# Supplementary Note: Stepwise Edits to a Nanobody Against a Bacterial DUF2218 Domain Protein

The target is a DUF2218 domain-containing protein from Bacteria, and the sequence shown may be one domain of it. The binder is a nanobody of 118 residues. Every structure and every effect on binding in this note is computed; nothing here is measured. Residues are numbered sequentially along each chain, so the nanobody numbers do not follow an antibody scheme.

Target sequence: MTPRTSLARVATASPARYLGQLCKHFAHRIPAAHDAESGWIEFPFGRCDLAADGEVLAMSVAAANDEDLARMEDVIARHLVRFAFREPPEIVWQRGEG

Starting design: QVKLEESGGGLVQAGGSLRLSCAASGSTISIYDVGWFRQAPGKEREFVADILSGGGSTYYADSVKGRFTIYRDNYKNTVYLQMNSLKPEDTAVYYCNAIRPGSTTLYWGQGTQVTVSS

The two are predicted to dock like this:
């Protein structure tokens, strides 16, 4: 079975900062790691991969089914919104080939 | 929509304890992820702790882990931040916020001042 995927490319002046904040936040309870411009977070219900490139934070989520994929999109988006409160991000998820 | 009111701040000596309250009205607090942020004079507002809706998973900033505890009392419709072993660097205005699953609307309280003297 091919995992279900979704991608958001978020315009921000600080993509590496938010990438680090997200990965570091979750690392205390679940597997997560990052370097300067990439990172990942492994939830029980899915995985998020992150990349900082220029002024874009790319967030790729994957899960076994559509319900868990929606859960992944939601948990990542809620945390980014909280960290980026001064410049609320526009987050648009594009699901993989349907 | 939810309205948040922080309380419990004050002046305390280093090593002391305070409990902050984030009281919710207009909606049920348990359906929100609720977090605490703080802002010291001249610094950026920073994450302190949160408690997620549903199962109530909690997360803490490194600087407060082991000293601060976040918890929710659904009966009182309130989220608390218990702050133990306080240090002067914990001095800040503490803000609670709330965001619910399926929404990007972030609600903030007015803030409560915590001052830790050496």
């Amino acid at each position: 079975m091919t995992p279900r995927t979704s991608l958001a490319r978020v315009a921000t002046a600080s993509p590496a900062r938010y990438l680090g904040q997200l990965c570091k936040h979750f690392a205390h309870r679940i597997p997560a790691a990052h370097d300067a411009e990439s990172g990942w977070i492994e939830f029980p219900f899915g995985r998020c991969d992150l990349a900082a490139d220029g002024e874009v934070l790319a967030m790729s989520v994957a899960a076994a089914n559509d319900e868990d994929l929606a859960r992944m999109e939601d948990v990542i988006a809620r945390h980014l919104v909280r960290f980026a409160f001064r410049e609320p991000p526009e987050i648009v998820w594009q699901r993989g080939e349907g | 929509q939810v309205k948040l009111e922080e309380s419990g701040g004050g002046l305390v000596q280093a090593g002391g304890s305070l409990r902050l309250s984030c009281a919710a009205s207009g909606s049920t607090i348990s359906i929100y992820d609720v977090g605490w942020f703080r802002q010291a004079p001249g610094k950026e507002r920073e994450f302190v702790a949160d408690i997620l809706s549903g199962g109530g998973s909690t997360y803490y900033a490194d600087s407060v882990k082991g000293r601060f505890t976040i918890y929710r009392d659904n009966y009182k419709n309130t989220v608390y931040l218990q702050m133990n072993s306080l240090k002067p660097e914990d001095t800040a205005v503490y803000y609670c916020n709330a965001i619910r699953p399926g929404s990007t609307t972030l609600y903030w309280g007015q803030g409560t001042q915590v001052t830790v003297s050496s």

The modelled site on the target is mostly helical and rich in positive charge. Arg29, Arg78 and Arg82 stand among His25, His28 and His79, with greasy surface at Phe26, Val81, Phe83 and Phe85. Asp74 is the acidic residue at this site.

The starting nanobody meets the arginines with two acids: Asp33 in CDR1 forms a salt bridge with the target's Arg78, and Asp50 in CDR2 forms one with Arg82. Tyr59 in CDR2 lies against His25, Phe26 and Arg29. In CDR3, Asn97 hydrogen-bonds to Arg82, Ile99 and Leu106 cover Val81, and the backbone of Gly102 hydrogen-bonds to Asp74. Framework residues Phe37, Arg45 and Trp108 rest on Phe85. Each step below is compared with the incumbent, the best design so far.

## 1. Step 1: Pro101Arg

Pro101Arg, in CDR3, is predicted to be harmless, with binding about level with the incumbent, which stays in place. Pro101 rests against the target's Arg78. The edit swaps that contact for a positive charge close to another positive charge. Some repulsion might be expected, but the prediction shows no clear cost, and the contacts do not explain why.

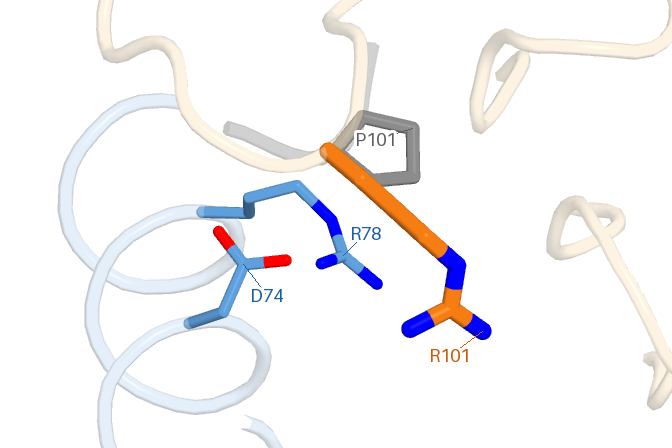
Close-up of Pro101Arg with the target's Asp74 and Arg78; the old side chain is gray, the new one orange and the target's residues blue. Only one of the repeated predictions is pictured each time, with dashes for its possible hydrogen bonds; the text goes by what most predictions agree on, which may be fewer bonds.

## 2. Step 2: Asp50Phe/Pro101Arg

Asp50Phe in CDR2, joined to Pro101Arg in CDR3, is predicted to strongly destabilize the complex, so the incumbent is kept. Asp50 forms a salt bridge with the target's Arg82; with Phe50 the model finds no reliable arrangement of the interface. Since Pro101Arg alone is predicted to be neutral, suspicion falls on Asp50Phe. The likely reason is that an uncharged ring cannot replace the acid's pairing with Arg82.

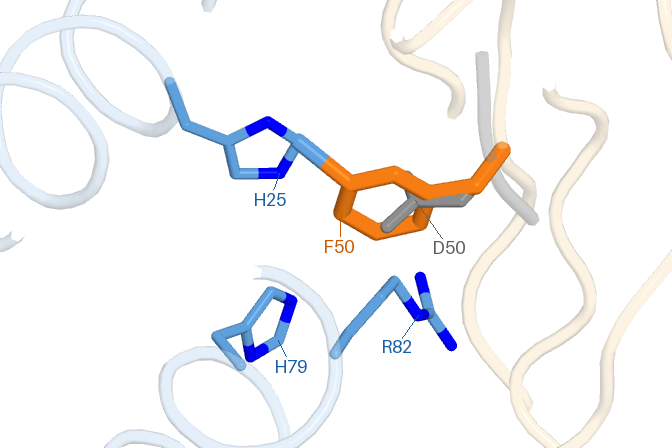
Close-up of Asp50Phe with the target's His25, His79 and Arg82.

## 3. Step 3: Asp33Ala/Ser57Lys

The pair Asp33Ala, in CDR1, and Ser57Lys, in CDR2, is predicted to be harmful, and neither edit is kept. In the incumbent, Asp33 forms a salt bridge with the target's Arg78, and its backbone hydrogen-bonds to Arg82; Ser57 only grazes Arg29. In the variant the nanobody settles in a different pose, where Ala33 lies loosely near Leu7, Arg9 and Gln94 and Lys57 has no lasting contact. Losing the negative charge opposite Arg78 probably matters, but the two edits are not separated.

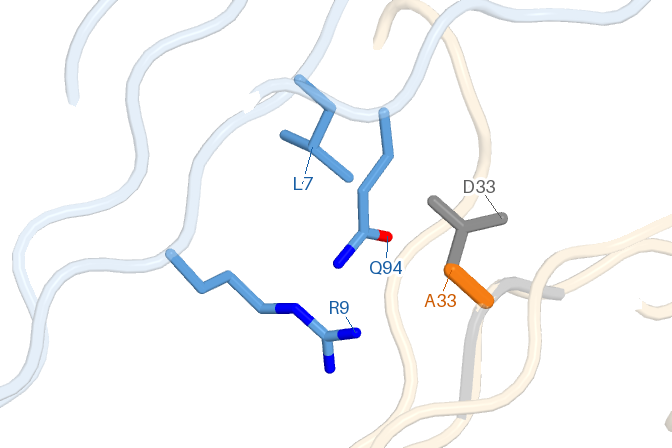
Close-up of Asp33Ala with the target's Leu7, Arg9 and Gln94, the old binder laid onto the new pose.

## 4. Step 4: Tyr59Glu

Tyr59Glu, in CDR2, is expected to hurt binding, and the incumbent stands. Tyr59 spreads over the target's His25, Phe26 and Arg29. With Glu59, no dependable pose emerges. An acid might seem suited to so basic a neighborhood, yet it has no aromatic ring to cover Phe26, which may be why the charge does not compensate.

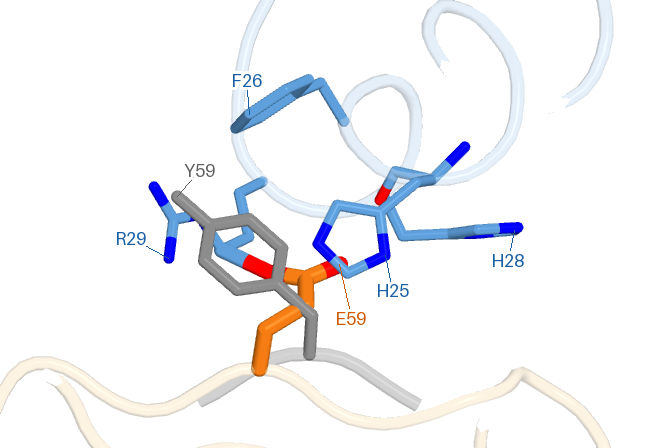
Close-up of Tyr59Glu with the target's His25, Phe26, His28 and Arg29.

## 5. Step 5: Gly35Ile/Ser57Thr

Gly35Ile in CDR1 and Ser57Thr in CDR2 are together predicted to be severely damaging; the incumbent does not change. Gly35 sits at the edge of contact with the target's Arg82, and Ser57 is similarly marginal beside Arg29. The variant has no trustworthy pose to compare. Isoleucine is far bulkier than glycine, so crowding at position 35 is a plausible cause, though Ser57Thr is not tested apart from it.

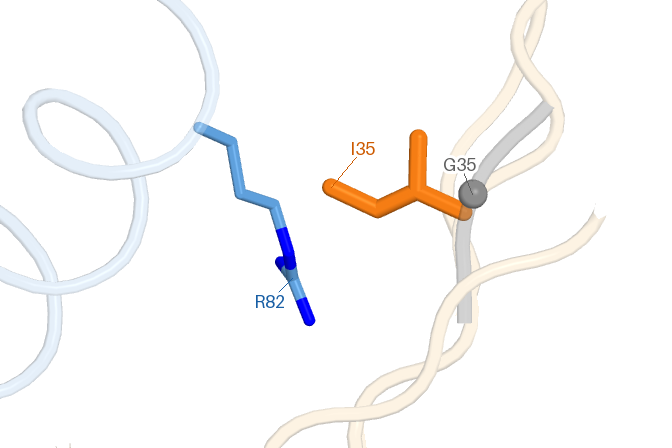
Close-up of Gly35Ile with the target's Arg82.

## 6. Step 6: Thr58Gln/Asn97Gln

Thr58Gln, in CDR2, and Asn97Gln, in CDR3, are together predicted to stabilize the complex, and both are carried forward in a new incumbent. The backbone of residue 58 keeps its hydrogen bond to the target's Arg29, and the Gln58 side chain adds another. Asn97 already hydrogen-bonds to Arg82; Gln97 does so too, while also packing against that residue and bonding to its backbone. The longer polar side chains plausibly reach the arginines better. Some contacts shift elsewhere: Asp50, Ile99 and Leu106 now pack on Arg82, while Phe37 and the backbone of Asp33 lose their contacts with it. The pair shares the credit.

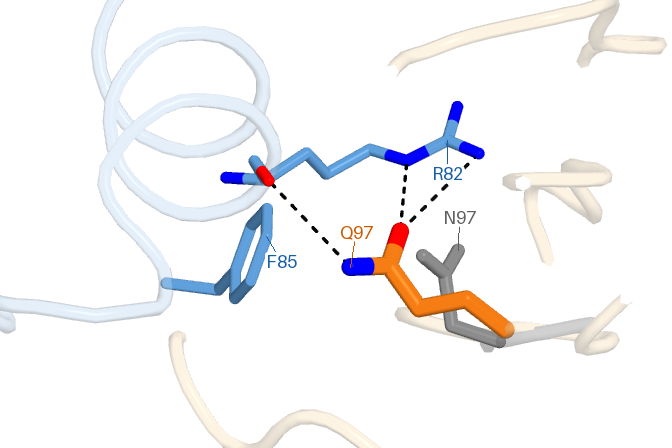
Close-up of Asn97Gln with the target's Arg82 and Phe85.

## 7. Step 7: Tyr59Phe/Arg100Trp/Pro101Asp

Tyr59Phe in CDR2, with Arg100Trp and Pro101Asp in CDR3, is predicted to destabilize the complex by a wide margin. None of the three is retained. In the incumbent, Tyr59 covers the target's His25, Phe26 and Arg29, Pro101 rests on Arg78, and Arg100 lies at the fringe of that same arginine. The variant yields no reliable pose, so its contacts cannot say which edit is to blame. An acid near Arg78 looks sensible by charge alone, but here it does not rescue the combination.

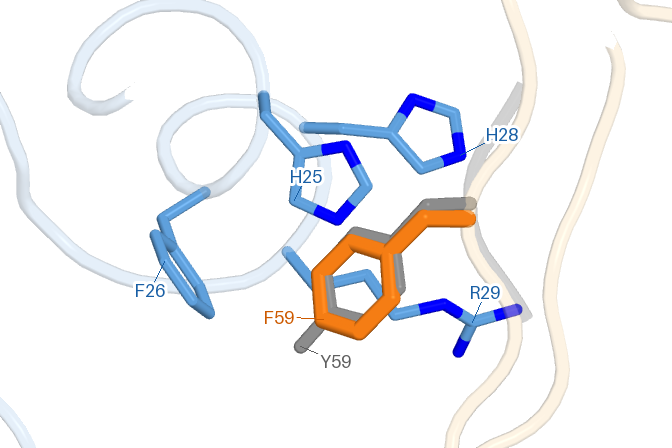
Close-up of Tyr59Phe with the target's His25, Phe26, His28 and Arg29.

## 8. Step 8: Asp50His

Asp50His, in CDR2, is predicted to be harmful, and Asp50 remains in the incumbent. The new side chain is not short of contacts: His50 hydrogen-bonds to the target's His25 and Arg82 and packs on both, as well as on His79. What disappears is the salt bridge between Asp50 and Arg82. Leu52 also loses its packing on His79, and Gln58 its side-chain bond to Arg29. The inference is that a negative charge at position 50 is worth more than extra touching surface.

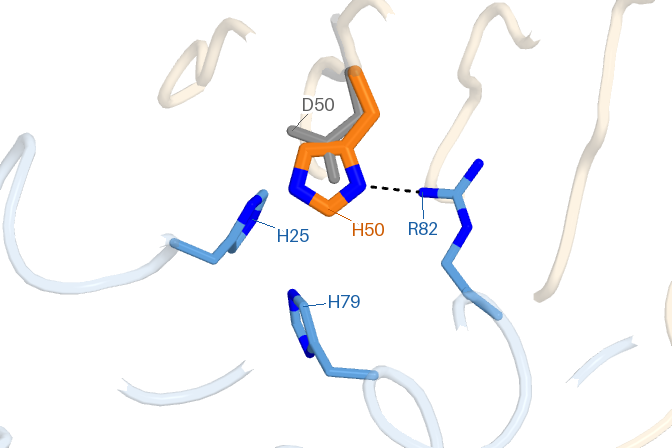
Close-up of Asp50His with the target's His25, His79 and Arg82.

## 9. Step 9: Ser103Asn/Leu106Gly

Ser103Asn and Leu106Gly, both in CDR3, are predicted to be highly damaging as a pair, leaving the incumbent as it was. Ser103 lies only near the target's Asp74 and Arg78, whereas Leu106 packs on Val81, Arg82 and Phe85. No pose of the variant can be trusted. Glycine has no side chain with which to cover that greasy patch, which probably contributes, but Ser103Asn is not ruled out.

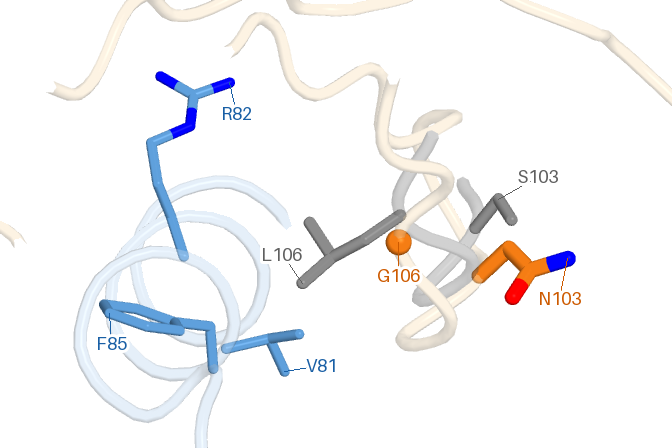
Close-up of Leu106Gly and Ser103Asn with the target's Val81, Arg82 and Phe85.

## 10. Step 10: Tyr59Phe/Arg100Ser/Pro101Leu

The triple edit Tyr59Phe, in CDR2, with Arg100Ser and Pro101Leu, in CDR3, is expected to hurt, and the incumbent is retained. Phe59 still packs on the target's His25, Phe26 and Arg29, just as Tyr59 does, and residue 100 stays on the margin of Arg78. The visible change is at position 101, where contact moves from Arg78 to Asp74. A greasy leucine beside a charged aspartate is a poor match and may account for part of the loss; the share of each edit is unknown.

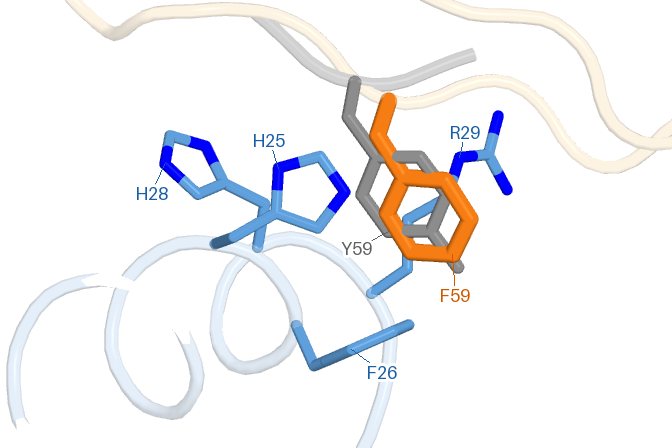
Close-up of Tyr59Phe with the target's His25, Phe26, His28 and Arg29.

## 11. Step 11: Tyr59Asn/Ile99Trp/Pro101Glu

Tyr59Asn in CDR2, together with Ile99Trp and Pro101Glu in CDR3, is predicted to be strongly harmful. The incumbent holds. There, Tyr59 lies on the target's His25, Phe26 and Arg29, Ile99 fits against Arg78, Val81 and Arg82, and Pro101 touches Arg78. The variant's interface is not confidently placed. Asparagine gives up the aromatic ring at 59 and tryptophan adds much bulk at 99; either could weaken the fit, and nothing here tells them apart.

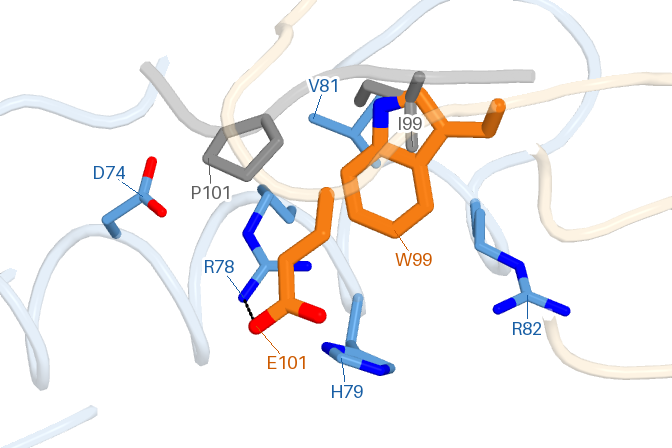
Close-up of Ile99Trp and Pro101Glu with the target's Asp74, Arg78, His79, Val81 and Arg82.

## 12. Step 12: Tyr59Glu/Gly102Glu/Ser103Gly

Tyr59Glu in CDR2, plus Gly102Glu and Ser103Gly in CDR3, is predicted to be very damaging, so no edit is adopted. The backbone of Gly102 hydrogen-bonds to the target's Asp74, and Ser103 lies loosely nearby. No dependable pose remains for the variant. Tyr59Glu is already predicted to hurt by itself in an earlier background, and Glu102 would put a second negative charge near Asp74, a likely further burden.

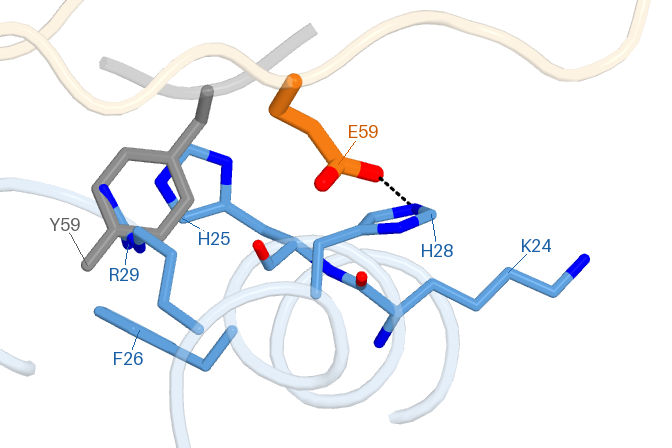
Close-up of Tyr59Glu with the target's Lys24, His25, Phe26, His28 and Arg29.

## 13. Step 13: Leu52Asn/Tyr59Asp

Leu52Asn and Tyr59Asp, both in CDR2, are predicted to destabilize the complex, and the incumbent keeps its place. Leu52 packs on the target's His79; Asn52 has no lasting contact. Asp59 reaches only His28, where Tyr59 covers His25, Phe26 and Arg29. Gln58 also loses both of its hydrogen bonds to Arg29. The small acid probably cannot cover what the aromatic ring does, though the loss at Leu52 is mixed in.

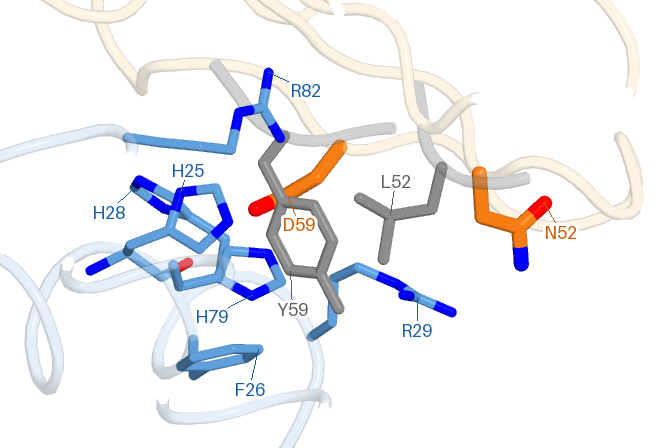
Close-up of Tyr59Asp and Leu52Asn with the target's His25, Phe26, His28, Arg29, His79 and Arg82.

## 14. Step 14: Thr104Arg

Thr104Arg, in CDR3, is predicted to be advantageous and joins the two glutamines in a new incumbent. Thr104 packs only on the target's Val81. Arg104 keeps that contact, adds packing on Ile91, and its side chain hydrogen-bonds to the backbone of Ile91. The gain plausibly comes from the greater length of arginine, which lets it touch more of the target. Around Arg82, contacts are traded: the Asp33 backbone bond and Phe37 packing return, while Asp50 and Ile99 no longer pack there.

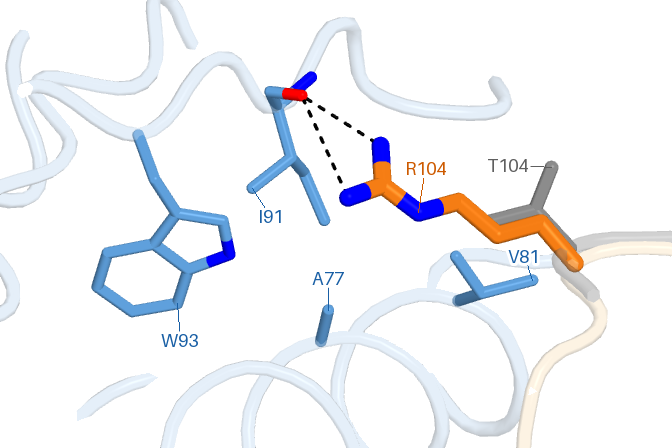
Close-up of Thr104Arg with the target's Ala77, Val81, Ile91 and Trp93.

## 15. Step 15: Ser103Thr

Ser103Thr, in CDR3, is predicted to be neutral, and serine stays in the incumbent. Both residues lie only at the margin of the target's Asp74 and Arg78. Elsewhere, Asp50 regains packing on Arg82, while Phe37 and the Asp33 backbone lose their contacts with it. An extra methyl group with little to touch would be expected to change little.

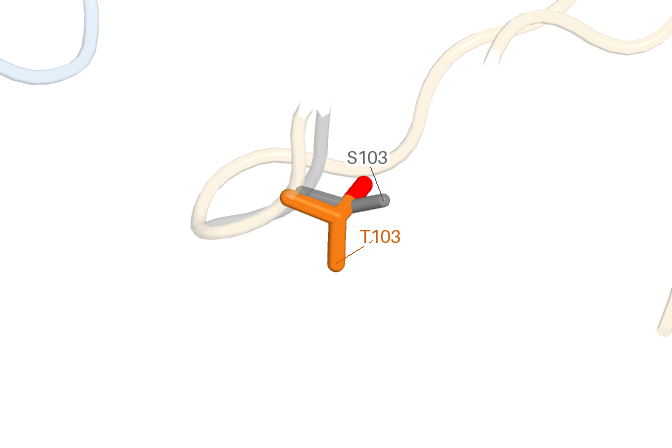
Close-up of Ser103Thr, with no target residue close enough to be drawn.

## 16. Step 16: Asp33Gly/Ser57Ala/Leu106Met

Asp33Gly in CDR1, Ser57Ala in CDR2 and Leu106Met in CDR3 are jointly predicted to be severely harmful, and the incumbent is unchanged. Asp33 forms the salt bridge with the target's Arg78, Ser57 packs on Arg29, and Leu106 packs on Val81 and Phe85. The variant has no reliable pose. Methionine is still greasy, so the missing acid opposite Arg78 is the more obvious suspect, but the step does not isolate it.

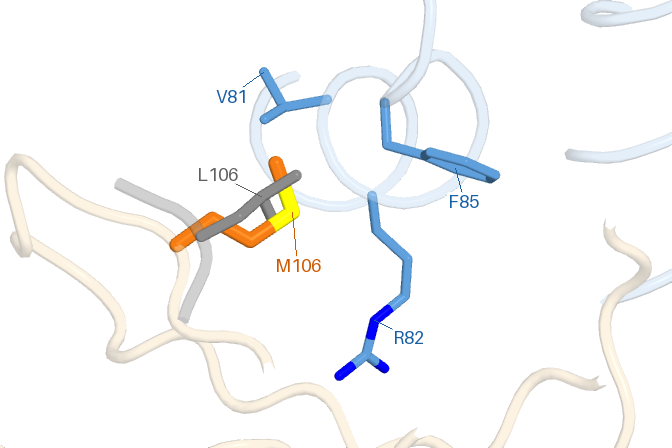
Close-up of Leu106Met with the target's Val81, Arg82 and Phe85, the variant laid onto the earlier design's pose.

## 17. Step 17: Thr28Pro/Val34Ile/Asp50Glu

Thr28Pro and Val34Ile in CDR1, with Asp50Glu in CDR2, are together predicted to be helpful, and all three enter the new incumbent. Glu50 preserves the salt bridge with the target's Arg82 and the hydrogen bond to His25, then adds a hydrogen bond to His79 and packing on both histidines. Its extra length with the same charge is a plausible source of the gain. Residue 28 has no lasting contact before or after, and residue 34 only skims Arg82, but neither edit is tested alone.

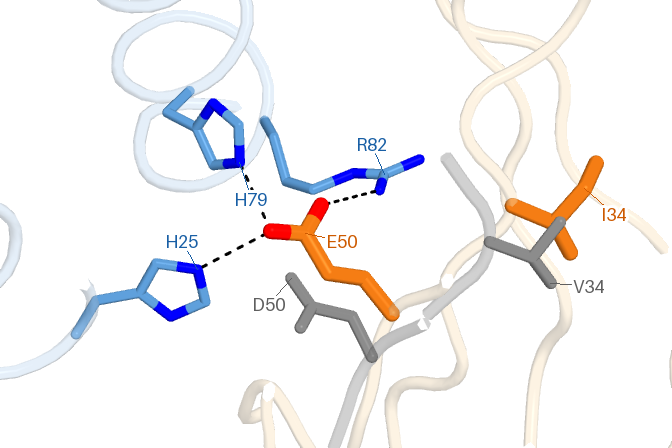
Close-up of Asp50Glu and Val34Ile with the target's His25, His79 and Arg82.

## 18. Step 18: Ile34Thr/Tyr59Phe/Gly102Lys

Ile34Thr in CDR1, Tyr59Phe in CDR2 and Gly102Lys in CDR3 are together predicted to destabilize the complex greatly; the incumbent survives intact. Phe59 again keeps the packing on the target's His25, Phe26 and Arg29, and Thr34 stays at the edge of Arg82. The losses are the backbone hydrogen bonds from residue 102 to Asp74 and from Tyr60 to His28. Lysine's charge should suit Asp74, yet it does not offset the damage, and these contacts do not fully explain its size.

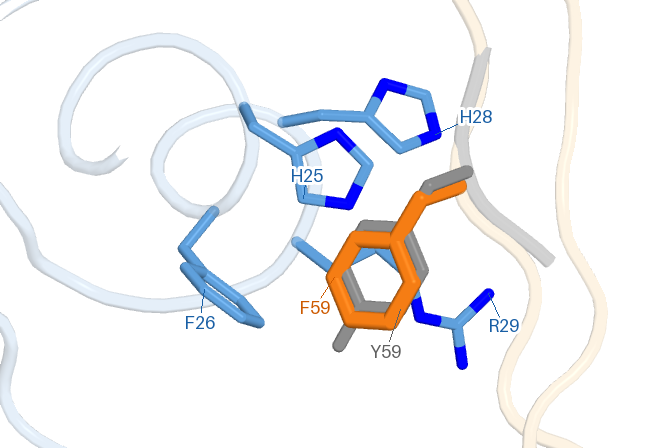
Close-up of Tyr59Phe with the target's His25, Phe26, His28 and Arg29.

## 19. Step 19: Ser103Thr

Ser103Thr, in CDR3, tried now in the newer background, is again predicted to be tolerated, with no clear difference from the incumbent, which keeps Ser103. Thr103 lies loosely by the target's Asp74 and Arg78, and the framework residue Lys65 gains packing on His28. Position 103 seems too peripheral for so small a change to matter.

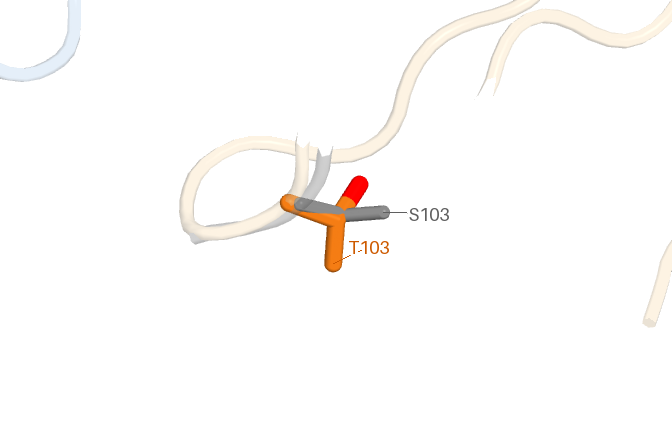
Close-up of Ser103Thr, with no target residue close enough to be drawn.

## The final design

The best design is the incumbent from step 17, carrying Thr28Pro, Val34Ile, Asp50Glu, Thr58Gln, Asn97Gln and Thr104Arg. It is predicted to bind far better than the starting design, and its modelled interface is confident.

Final design: QVKLEESGGGLVQAGGSLRLSCAASGSPISIYDIGWFRQAPGKEREFVAEILSGGGSQYYADSVKGRFTIYRDNYKNTVYLQMNSLKPEDTAVYYCQAIRPGSRTLYWGQGTQVTVSS

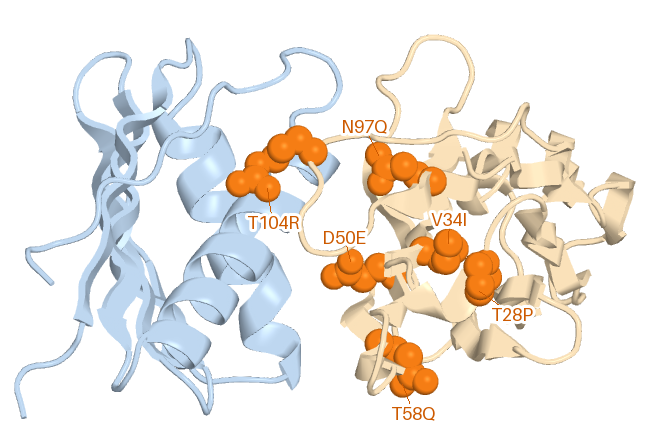
The whole final complex, with the target in pale blue, the binder in pale orange and the side chains that differ from the start as orange spheres.

## What this target wants from a binder

The predictions favor acids facing the target's arginines. Position 50 gives the clearest case: Asp works, Glu belongs to a combination that helps, His alone hurts despite its many contacts, and Phe does badly beside an otherwise neutral edit. Asp33, opposite Arg78, looks similarly valuable, though Ala and Gly there are tried only alongside other edits.

Position 59 favors tyrosine over His25, Phe26 and Arg29. Glu alone hurts, and Asp and Asn appear only in losing combinations. Phe keeps the packing, but it too is tried only in company, so the worth of the hydroxyl group remains open.

Long polar side chains suit the rim. Gln58 and Gln97 help as a pair near Arg29 and Arg82, and Arg104 helps alone, although its contacts are not among the steady ones in the final model. Position 106 probably wants a leucine against Val81 and Phe85; Gly and Met both fail in mixed company.

Around Asp74, keeping Gly102 is the cautious choice, since both Glu and Lys sit in strongly losing combinations. Position 103 accepts Ser or Thr, and 101 accepts Pro or Arg, while Leu, Asp and Glu at 101 occur only in losing sets. The predictions advise against giving up the acids at 33 and 50, trading the ring at 59 for a charge, and, more tentatively, adding bulk at Gly35.